# Substitutions in a nanobody against an antibiotic biosynthesis monooxygenase

The starting design is a 112-residue nanobody (VHH) that sits across helices and strands of its target, an antibiotic biosynthesis monooxygenase from the Terrabacteria group. Every structure and binding outcome here is a computed prediction, not a laboratory measurement.

Target sequence: MGYVLAVEWTAKAGQGDRIAEIQREFAPLARQEPGCRKFFVSRSGDDPDVFFLYEEYDDEAAFDAHLETPHFDRLIRGAALDLLAGSQKAIYEPLD

Starting nanobody: EVQLVESGGGLVQAGGSLRLSCVASGIIDSNSEMAWYRQPPGNERDWVATIYRTRTFYADSVKGRFTVSRDNAKNTLYLQMNSLEPEDTATYYCWDESNVIWGQGTLVTVSS

This is the structural model for those sequences.
Amino acid sequence: MGYVLAVEWTAKAGQGDRIAEIQREFAPLARQEPGCRKFFVSRSGDDPDVFFLYEEYDDEAAFDAHLETPHFDRLIRGAALDLLAGSQKAIYEPLD
Amino acid sequence: EVQLVESGGGLVQAGGSLRLSCVASGIIDSNSEMAWYRQPPGNERDWVATIYRTRTFYADSVKGRFTVSRDNAKNTLYLQMNSLEPEDTATYYCWDESNVIWGQGTLVTVSS
């Protein structure tokens, strides 16, 4: 059983490049977490301030552990959150 | 359109306690995390505590002393702060992920 998040981030106007920079550092660190199966970040082709994140973890506890990592605290809480204008998150379970 | 309003800050002696409240004026997504941050004078904003569904998370500096909770019926996030130290002096901000909003902040001053 897995724990999937589909996340859409909208950066504050003109802050997309800063979000992209943060995510280029963050995504590899997230993928190295023991309970992280997949972590993909894509930038919208239609709007440079919009991003789609696909995250997959072993279970909800693995997602909880993700939230406790030093890199989450430094890069997401300490940097990315102040650059956002929107955040939508939906939880799924994988069918495979 | 959703607003967060913090209250409960003030002056307290070291070792004392305060309870902060953050009232939301609208709907908070059940999958949203809510959090407390603080900004000490002359410093950057630091994470304090997060609540996500029924799970709570704390910065190392406040573990065992602070408790975050929420009352869904009152649309309110709380931070119970015990064993306060002068280093806890800061403006405390409430944050909501789903609406990407911050409150105005409430000042906590801990005197020795």

Residues are numbered sequentially along each chain, without an antibody numbering scheme.

In the binder's CDR2 loop, Y52 hydrogen-bonds to target Y3 and rests on target F63, while R53 and R55 form salt bridges with target E60 and D64, respectively. Binder F57 lies over target D64, L67 and E68. In CDR3, W95 meets target L81, E97 pairs with target K89, and V100 lies along target L84 through S87. The framework also takes part, with R45 bridging to target D82 and W47 leaning on target R77.

Each variant is built from the best design so far, called the reference, and compared with it. All substitutions are in the binder.

## Y52→V and E97→A

Is the Y52→V, E97→A variant affinity-enhancing, affinity-reducing or neutral toward the target?

Prediction: Strongly affinity-reducing.

Valine lacks the hydroxyl and ring with which Y52 reaches target Y3 and F63, and alanine cannot replace E97's salt bridge to target K89. The variant has no reliable modelled placement on the target. Either loss could be responsible, and neither substitution is kept.

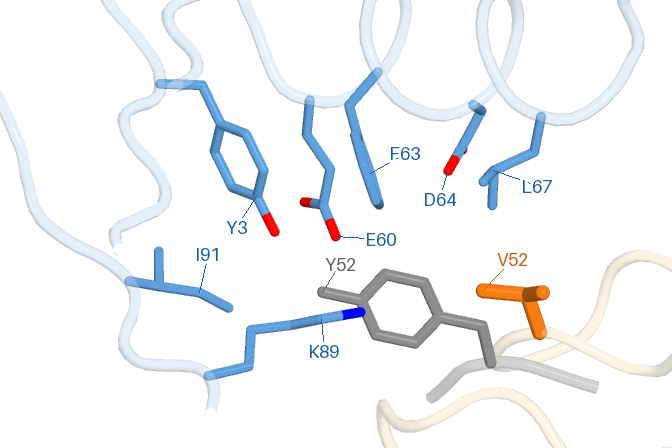
Y52→V, with the old side chain in gray, the new one in orange, and target residues including Y3, F63 and K89 in blue. Throughout, dashed lines are the polar contacts of just the one model drawn; the text goes by what most predictions agree on, which may be fewer bonds.

## F57→H

What verdict describes the binding consequence of F57→H?

Prediction: Decline.

Histidine still lies against target D64 and L67 but gives up phenylalanine's contact with target E68. The smaller, more polar ring probably covers this helical surface less well, and the reference keeps F57.

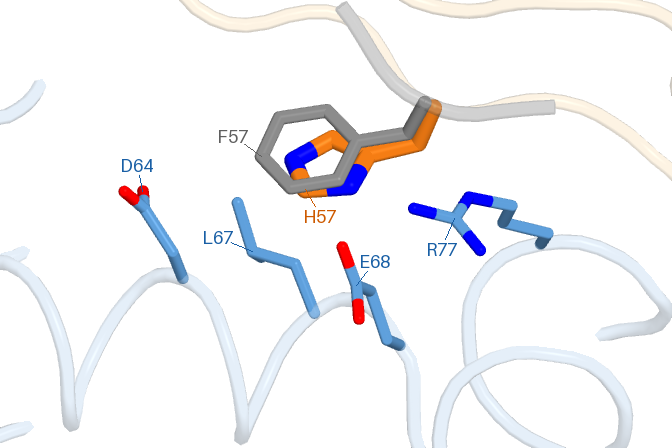
F57→H beside target D64, L67, E68 and R77.

## E33→G and T50→Y

How do E33→G and T50→Y together change affinity for the target?

Prediction: They probably lower it sharply.

In the reference, E33 in CDR1 only grazes target L67, and T50 in CDR2 only grazes target R77. Such light contacts do not explain why the variant has no dependable binding mode. Tyrosine may be too bulky here, or glycine may loosen the loop. Both are discarded.

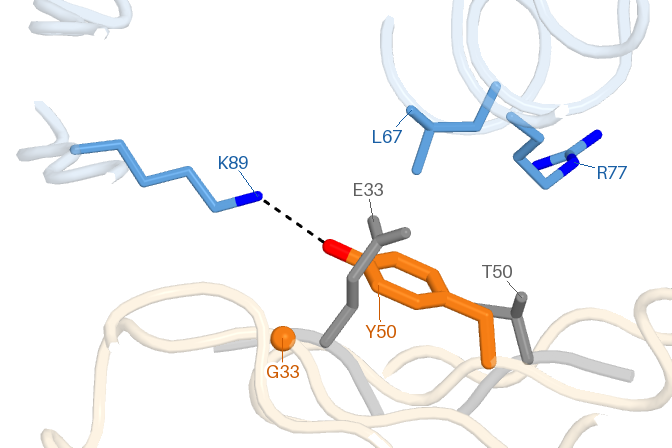
T50→Y and E33→G with target L67, R77 and K89.

## Y52→D, F57→Y and V100→H

Is the Y52→D, F57→Y, V100→H variant a weaker or stronger partner for the target?

Prediction: Much weaker, it appears.

The modelled complex is too uncertain to show new contacts, so the old ones must guide us. Aspartate removes the ring that meets target F63 and brings negative charge toward an acidic patch. Tyrosine adds a hydroxyl to the ring lying over target L67, and histidine may crowd target L84 through S87, where valine fits. Their effects cannot be separated, and none is retained.

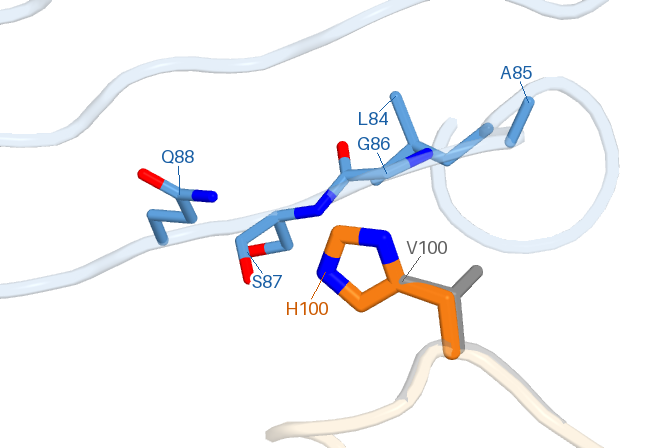
V100→H near target L84 through Q88, with the variant laid onto the earlier design's pose.

## Y52→E and E97→I

Would you class the Y52→E, E97→I variant as affinity-enhancing, affinity-reducing or neutral?

Prediction: Affinity-reducing, by a wide margin.

The binder again loses both the tyrosine that meets target Y3 and F63 and the charge that pairs with target K89, and no convincing complex emerges. Different replacements give the same result, which suggests that at least one of the original side chains matters. Both stay in the reference.

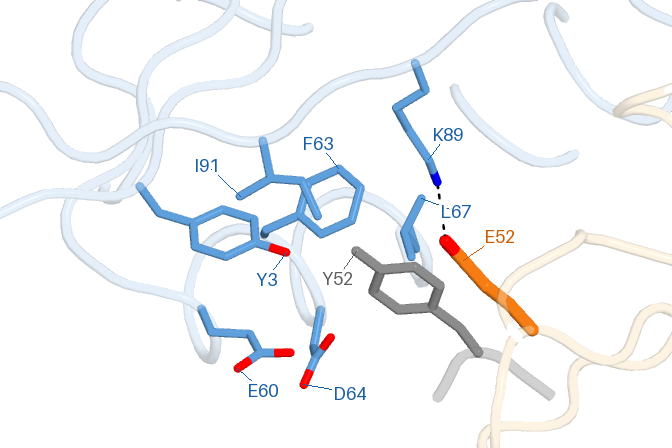
Y52→E among target residues including Y3, E60, F63 and D64.

## Y52→H

What effect does Y52→H have on binding?

Prediction: None.

Histidine keeps the contact with target F63 and hydrogen-bonds to target K89 instead of Y3. Binder N31 also gains a backbone hydrogen bond to target K89 and settles against target I91. Another polar ring can apparently stand in for tyrosine, but with the two roughly level, Y52 remains.

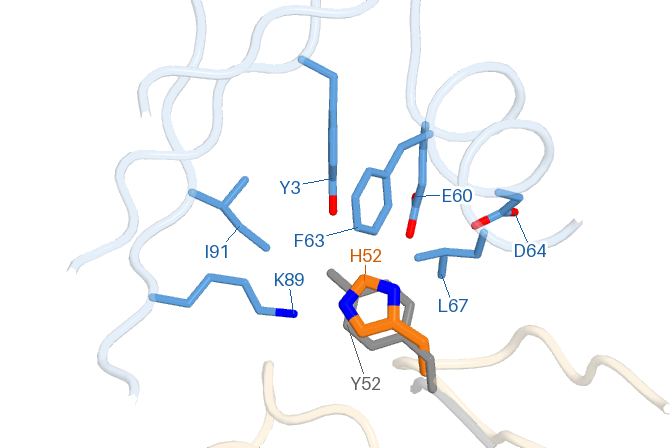
Y52→H with target residues including Y3, F63, K89 and I91.

## F57→R

How does F57→R change affinity for the target?

Prediction: Probably lowers it greatly.

Arginine might seem suited to target D64 and E68, yet the variant cannot be placed with confidence. Phenylalanine lies against both acids and target L67, so covering this surface may matter more than matching its charge. The substitution is dropped.

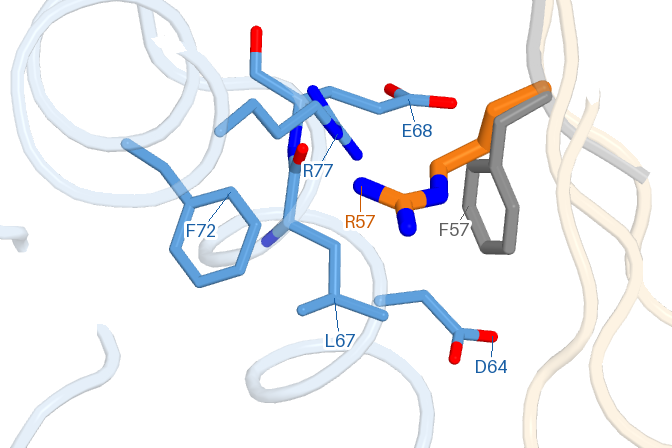
F57→R near target D64, L67, E68, F72 and R77, with the variant laid onto the earlier design's pose.

## N99→R

Does N99→R make the nanobody a weaker or stronger partner?

Prediction: Weaker, it appears.

N99 in CDR3 has no lasting contact with the target, and the arginine variant's position on the target is uncertain. The contacts offer no explanation for the decline, and the reference is unchanged.

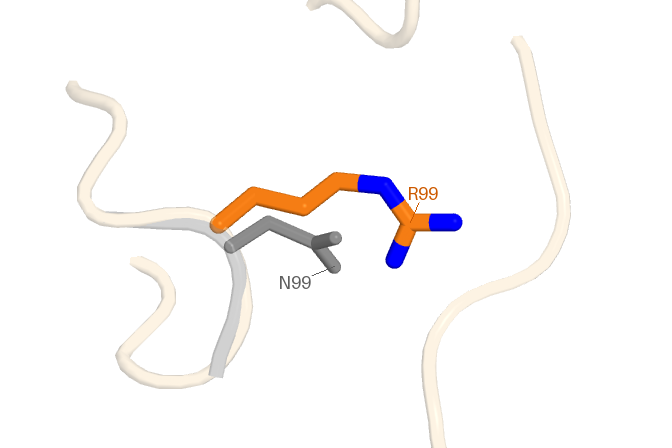
N99→R, with no target residue close enough to draw.

## E33→L, R55→H and S98→H

Is the E33→L, R55→H, S98→H variant affinity-enhancing, affinity-reducing or neutral?

Prediction: Severely affinity-reducing.

Binder E33 and S98 only brush target L67 and S87, respectively, whereas R55 lies against target D64 and forms a salt bridge with it. Histidine is shorter and mostly uncharged, so losing that bridge is a plausible cause. Without a trustworthy arrangement to inspect, the other substitutions remain suspects too, and all are set aside.

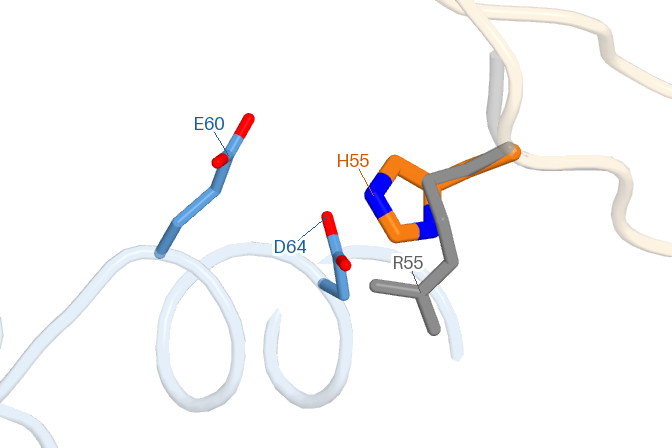
R55→H near target E60 and D64, with the variant laid onto the earlier design's pose.

## N31→V

Which verdict sums up the binding consequence of N31→V?

Prediction: None.

N31 in CDR1 skims target K89 and I91, and valine skims only K89. Binder Y37 picks up a contact with target L81, with no clear net benefit. This position at the edge of the interface seems to accept either side chain, and N31 stays.

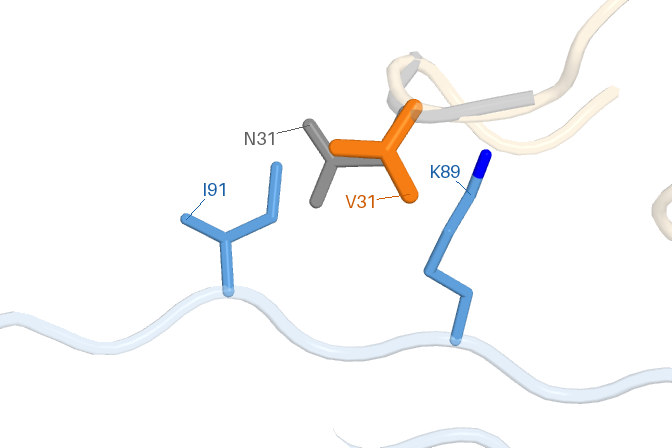
N31→V beside target K89 and I91.

## T50→I and R53→Y

What do T50→I and R53→Y do to affinity for the target?

Prediction: They probably lower it a great deal.

Tyrosine cannot reproduce R53's salt bridge with target E60, and isoleucine puts a larger, nonpolar group where T50 lightly touches target R77. No reliable binding mode is found. The lost charge is a likely contributor, though it is not tested alone, and neither substitution carries forward.

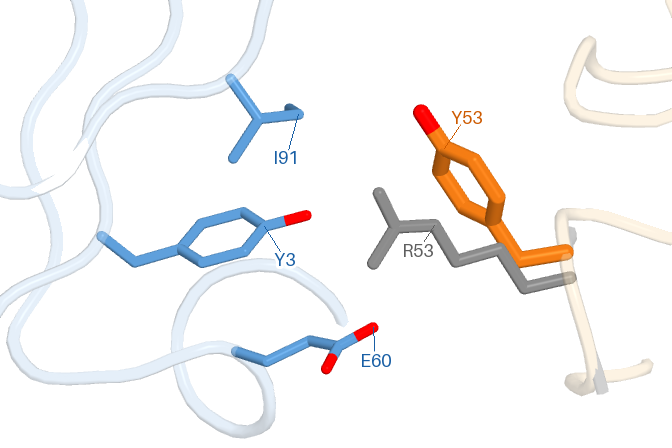
R53→Y with target Y3, E60 and I91.

## M34→R and R53→K

Is the M34→R, R53→K variant a weaker or stronger partner for the target?

Prediction: Stronger, it appears.

Lysine preserves the salt bridge to target E60, while binder position 34 makes no steady contact before or after. Elsewhere, binder E33 gains a salt bridge with target R77, and binder Y37 hydrogen-bonds to that arginine's backbone. Binder R55 and F57 no longer rest on target D64; R55 now pairs with target E68, and F57 reaches target R77. Binder R45 also comes near the like charge of target K12.

The closer hold on target R77 may outweigh the costs, but neither substitution can be credited alone. This variant becomes the reference.

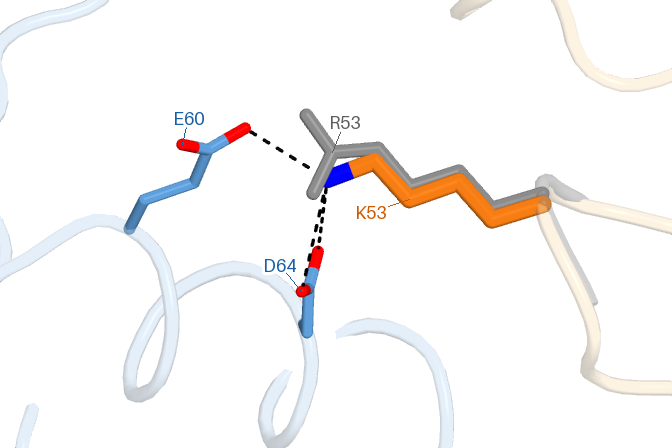
R53→K near target E60 and D64, with the old binder laid onto the new pose.

## R55→K

Would you class R55→K as affinity-enhancing, affinity-reducing or neutral?

Prediction: Affinity-enhancing.

Arginine and lysine both lie against target E68 and form a salt bridge with it, so the contacts do not account for the gain. Lysine's slimmer tip may simply fit more easily. K55 joins R34 and K53 in the reference.

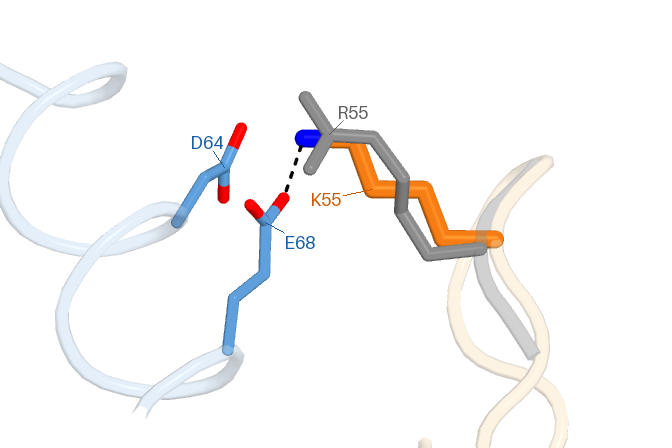
R55→K beside target D64 and E68.

## F57→L

In brief, what is the binding consequence of F57→L?

Prediction: A steep decline.

Leucine keeps contact with target L67 and E68 but not R77, and the nanobody shifts. Binder E33 loses its salt bridge to target R77, and binder Y37 loses its hydrogen bond to that residue's backbone. In exchange, Y37 rests against target R77, binder Y52 meets target F63, and binder R45 leaves target K12, but these changes do not compensate. Hydrophobicity alone seems insufficient, perhaps because the broad, flat ring sets the binder's orientation. F57 is retained.

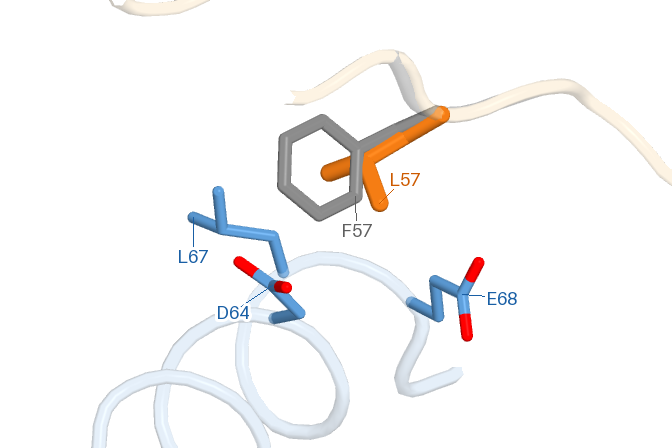
F57→L near target D64, L67 and E68, with the old binder laid onto the new pose.

## D29→S

How does D29→S change affinity for the target?

Prediction: Probably leaves it about unchanged.

Neither aspartate nor serine at this CDR1 position makes a persistent contact with the target, which may be why removing the charge matters little. The reference keeps D29.

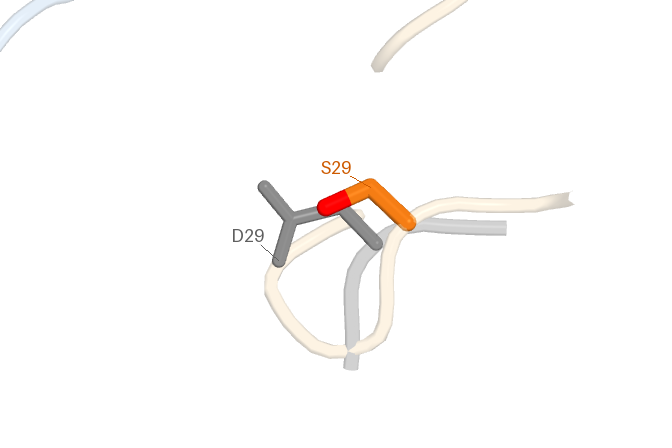
D29→S, with no target residue near enough to show.

## F57→K

Does F57→K give the target a weaker or stronger partner?

Prediction: Weaker, it appears.

Lysine trades phenylalanine's packing against target L67, E68 and R77 for a hydrogen bond to the backbone of target E68 and a salt bridge with target D73. Across the interface, binder V100 loses touch with target L84 and A85. The new polar bonds apparently do not repay the lost packing, so F57 stays.

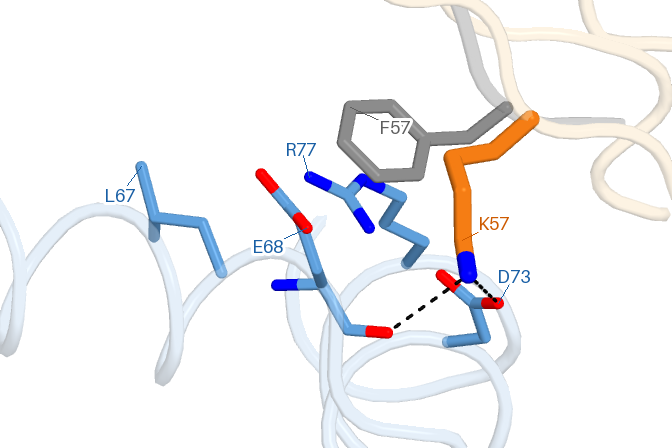
F57→K with target L67, E68, D73 and R77.

## I28→F, T54→D and N99→Y

Is the I28→F, T54→D, N99→Y variant affinity-enhancing, affinity-reducing or neutral?

Prediction: Affinity-enhancing.

None of these positions, one in each CDR, touches the target steadily before or after. The new contact lies elsewhere, a salt bridge between binder framework E44 and target R18. An indirect effect on loop shape or orientation is possible, but the contacts do not reveal which substitution matters. All three are carried forward.

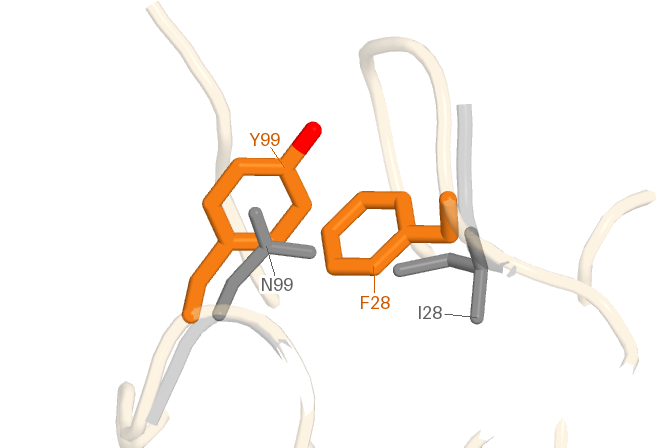
I28→F and N99→Y, with no target residue close enough to appear.

## The resulting design

The best design combines I28→F, M34→R, R53→K, T54→D, R55→K and N99→Y. It is predicted to bind far better than the start, and its interface is modelled with confidence.

Final nanobody: EVQLVESGGGLVQAGGSLRLSCVASGIFDSNSERAWYRQPPGNERDWVATIYKDKTFYADSVKGRFTVSRDNAKNTLYLQMNSLEPEDTATYYCWDESYVIWGQGTLVTVSS

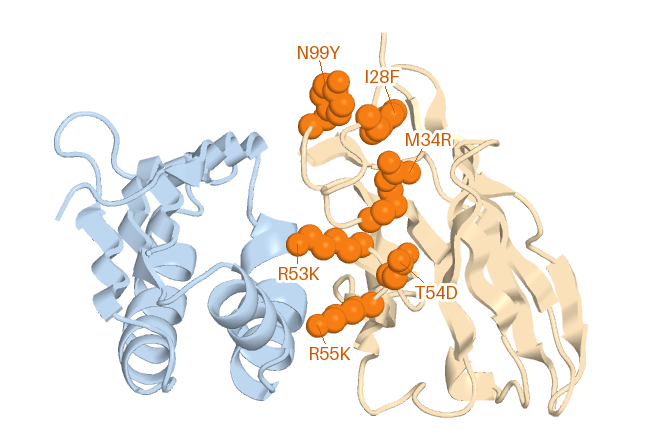
The whole final complex, with the target in pale blue, the binder in pale orange, and side chains that differ from the start as orange spheres.

## What this target wants from a binder

The predictions favor positive charges at binder positions 53 and 55, facing the target's acidic helical surface. In the final model, K53 pairs with target E60 and D64, and K55 with target E68. Lysine is preferred over arginine in isolation only at 55.

They also favor rings nearby. Phenylalanine at binder position 57 outperforms histidine, arginine, leucine and lysine, while position 52 accepts tyrosine or histidine in the starting design. Target R77 is a focal point, met by the charge of binder E33, a hydrogen bond from Y37, and packing from W47, T50 and F57.

Beyond that, the modelled interface uses hydrophobic binder side chains, with W95 on target L81, V100 along target L84 through S87, and W102 on target D82. Binder E44, R45 and E97 supply opposite charges to target R18, D82 and K89, respectively. None of these binder positions is varied alone, so their importance is inferred.

The predictions argue against trading binder F57 for a charged or nonaromatic side chain, and against arginine at 99. They also disfavor combinations that remove the ring at 52 or the charge at 33, 53, 55 or 97. They favor keeping the aromatic packing and complementary charges, and refining the side chains around them.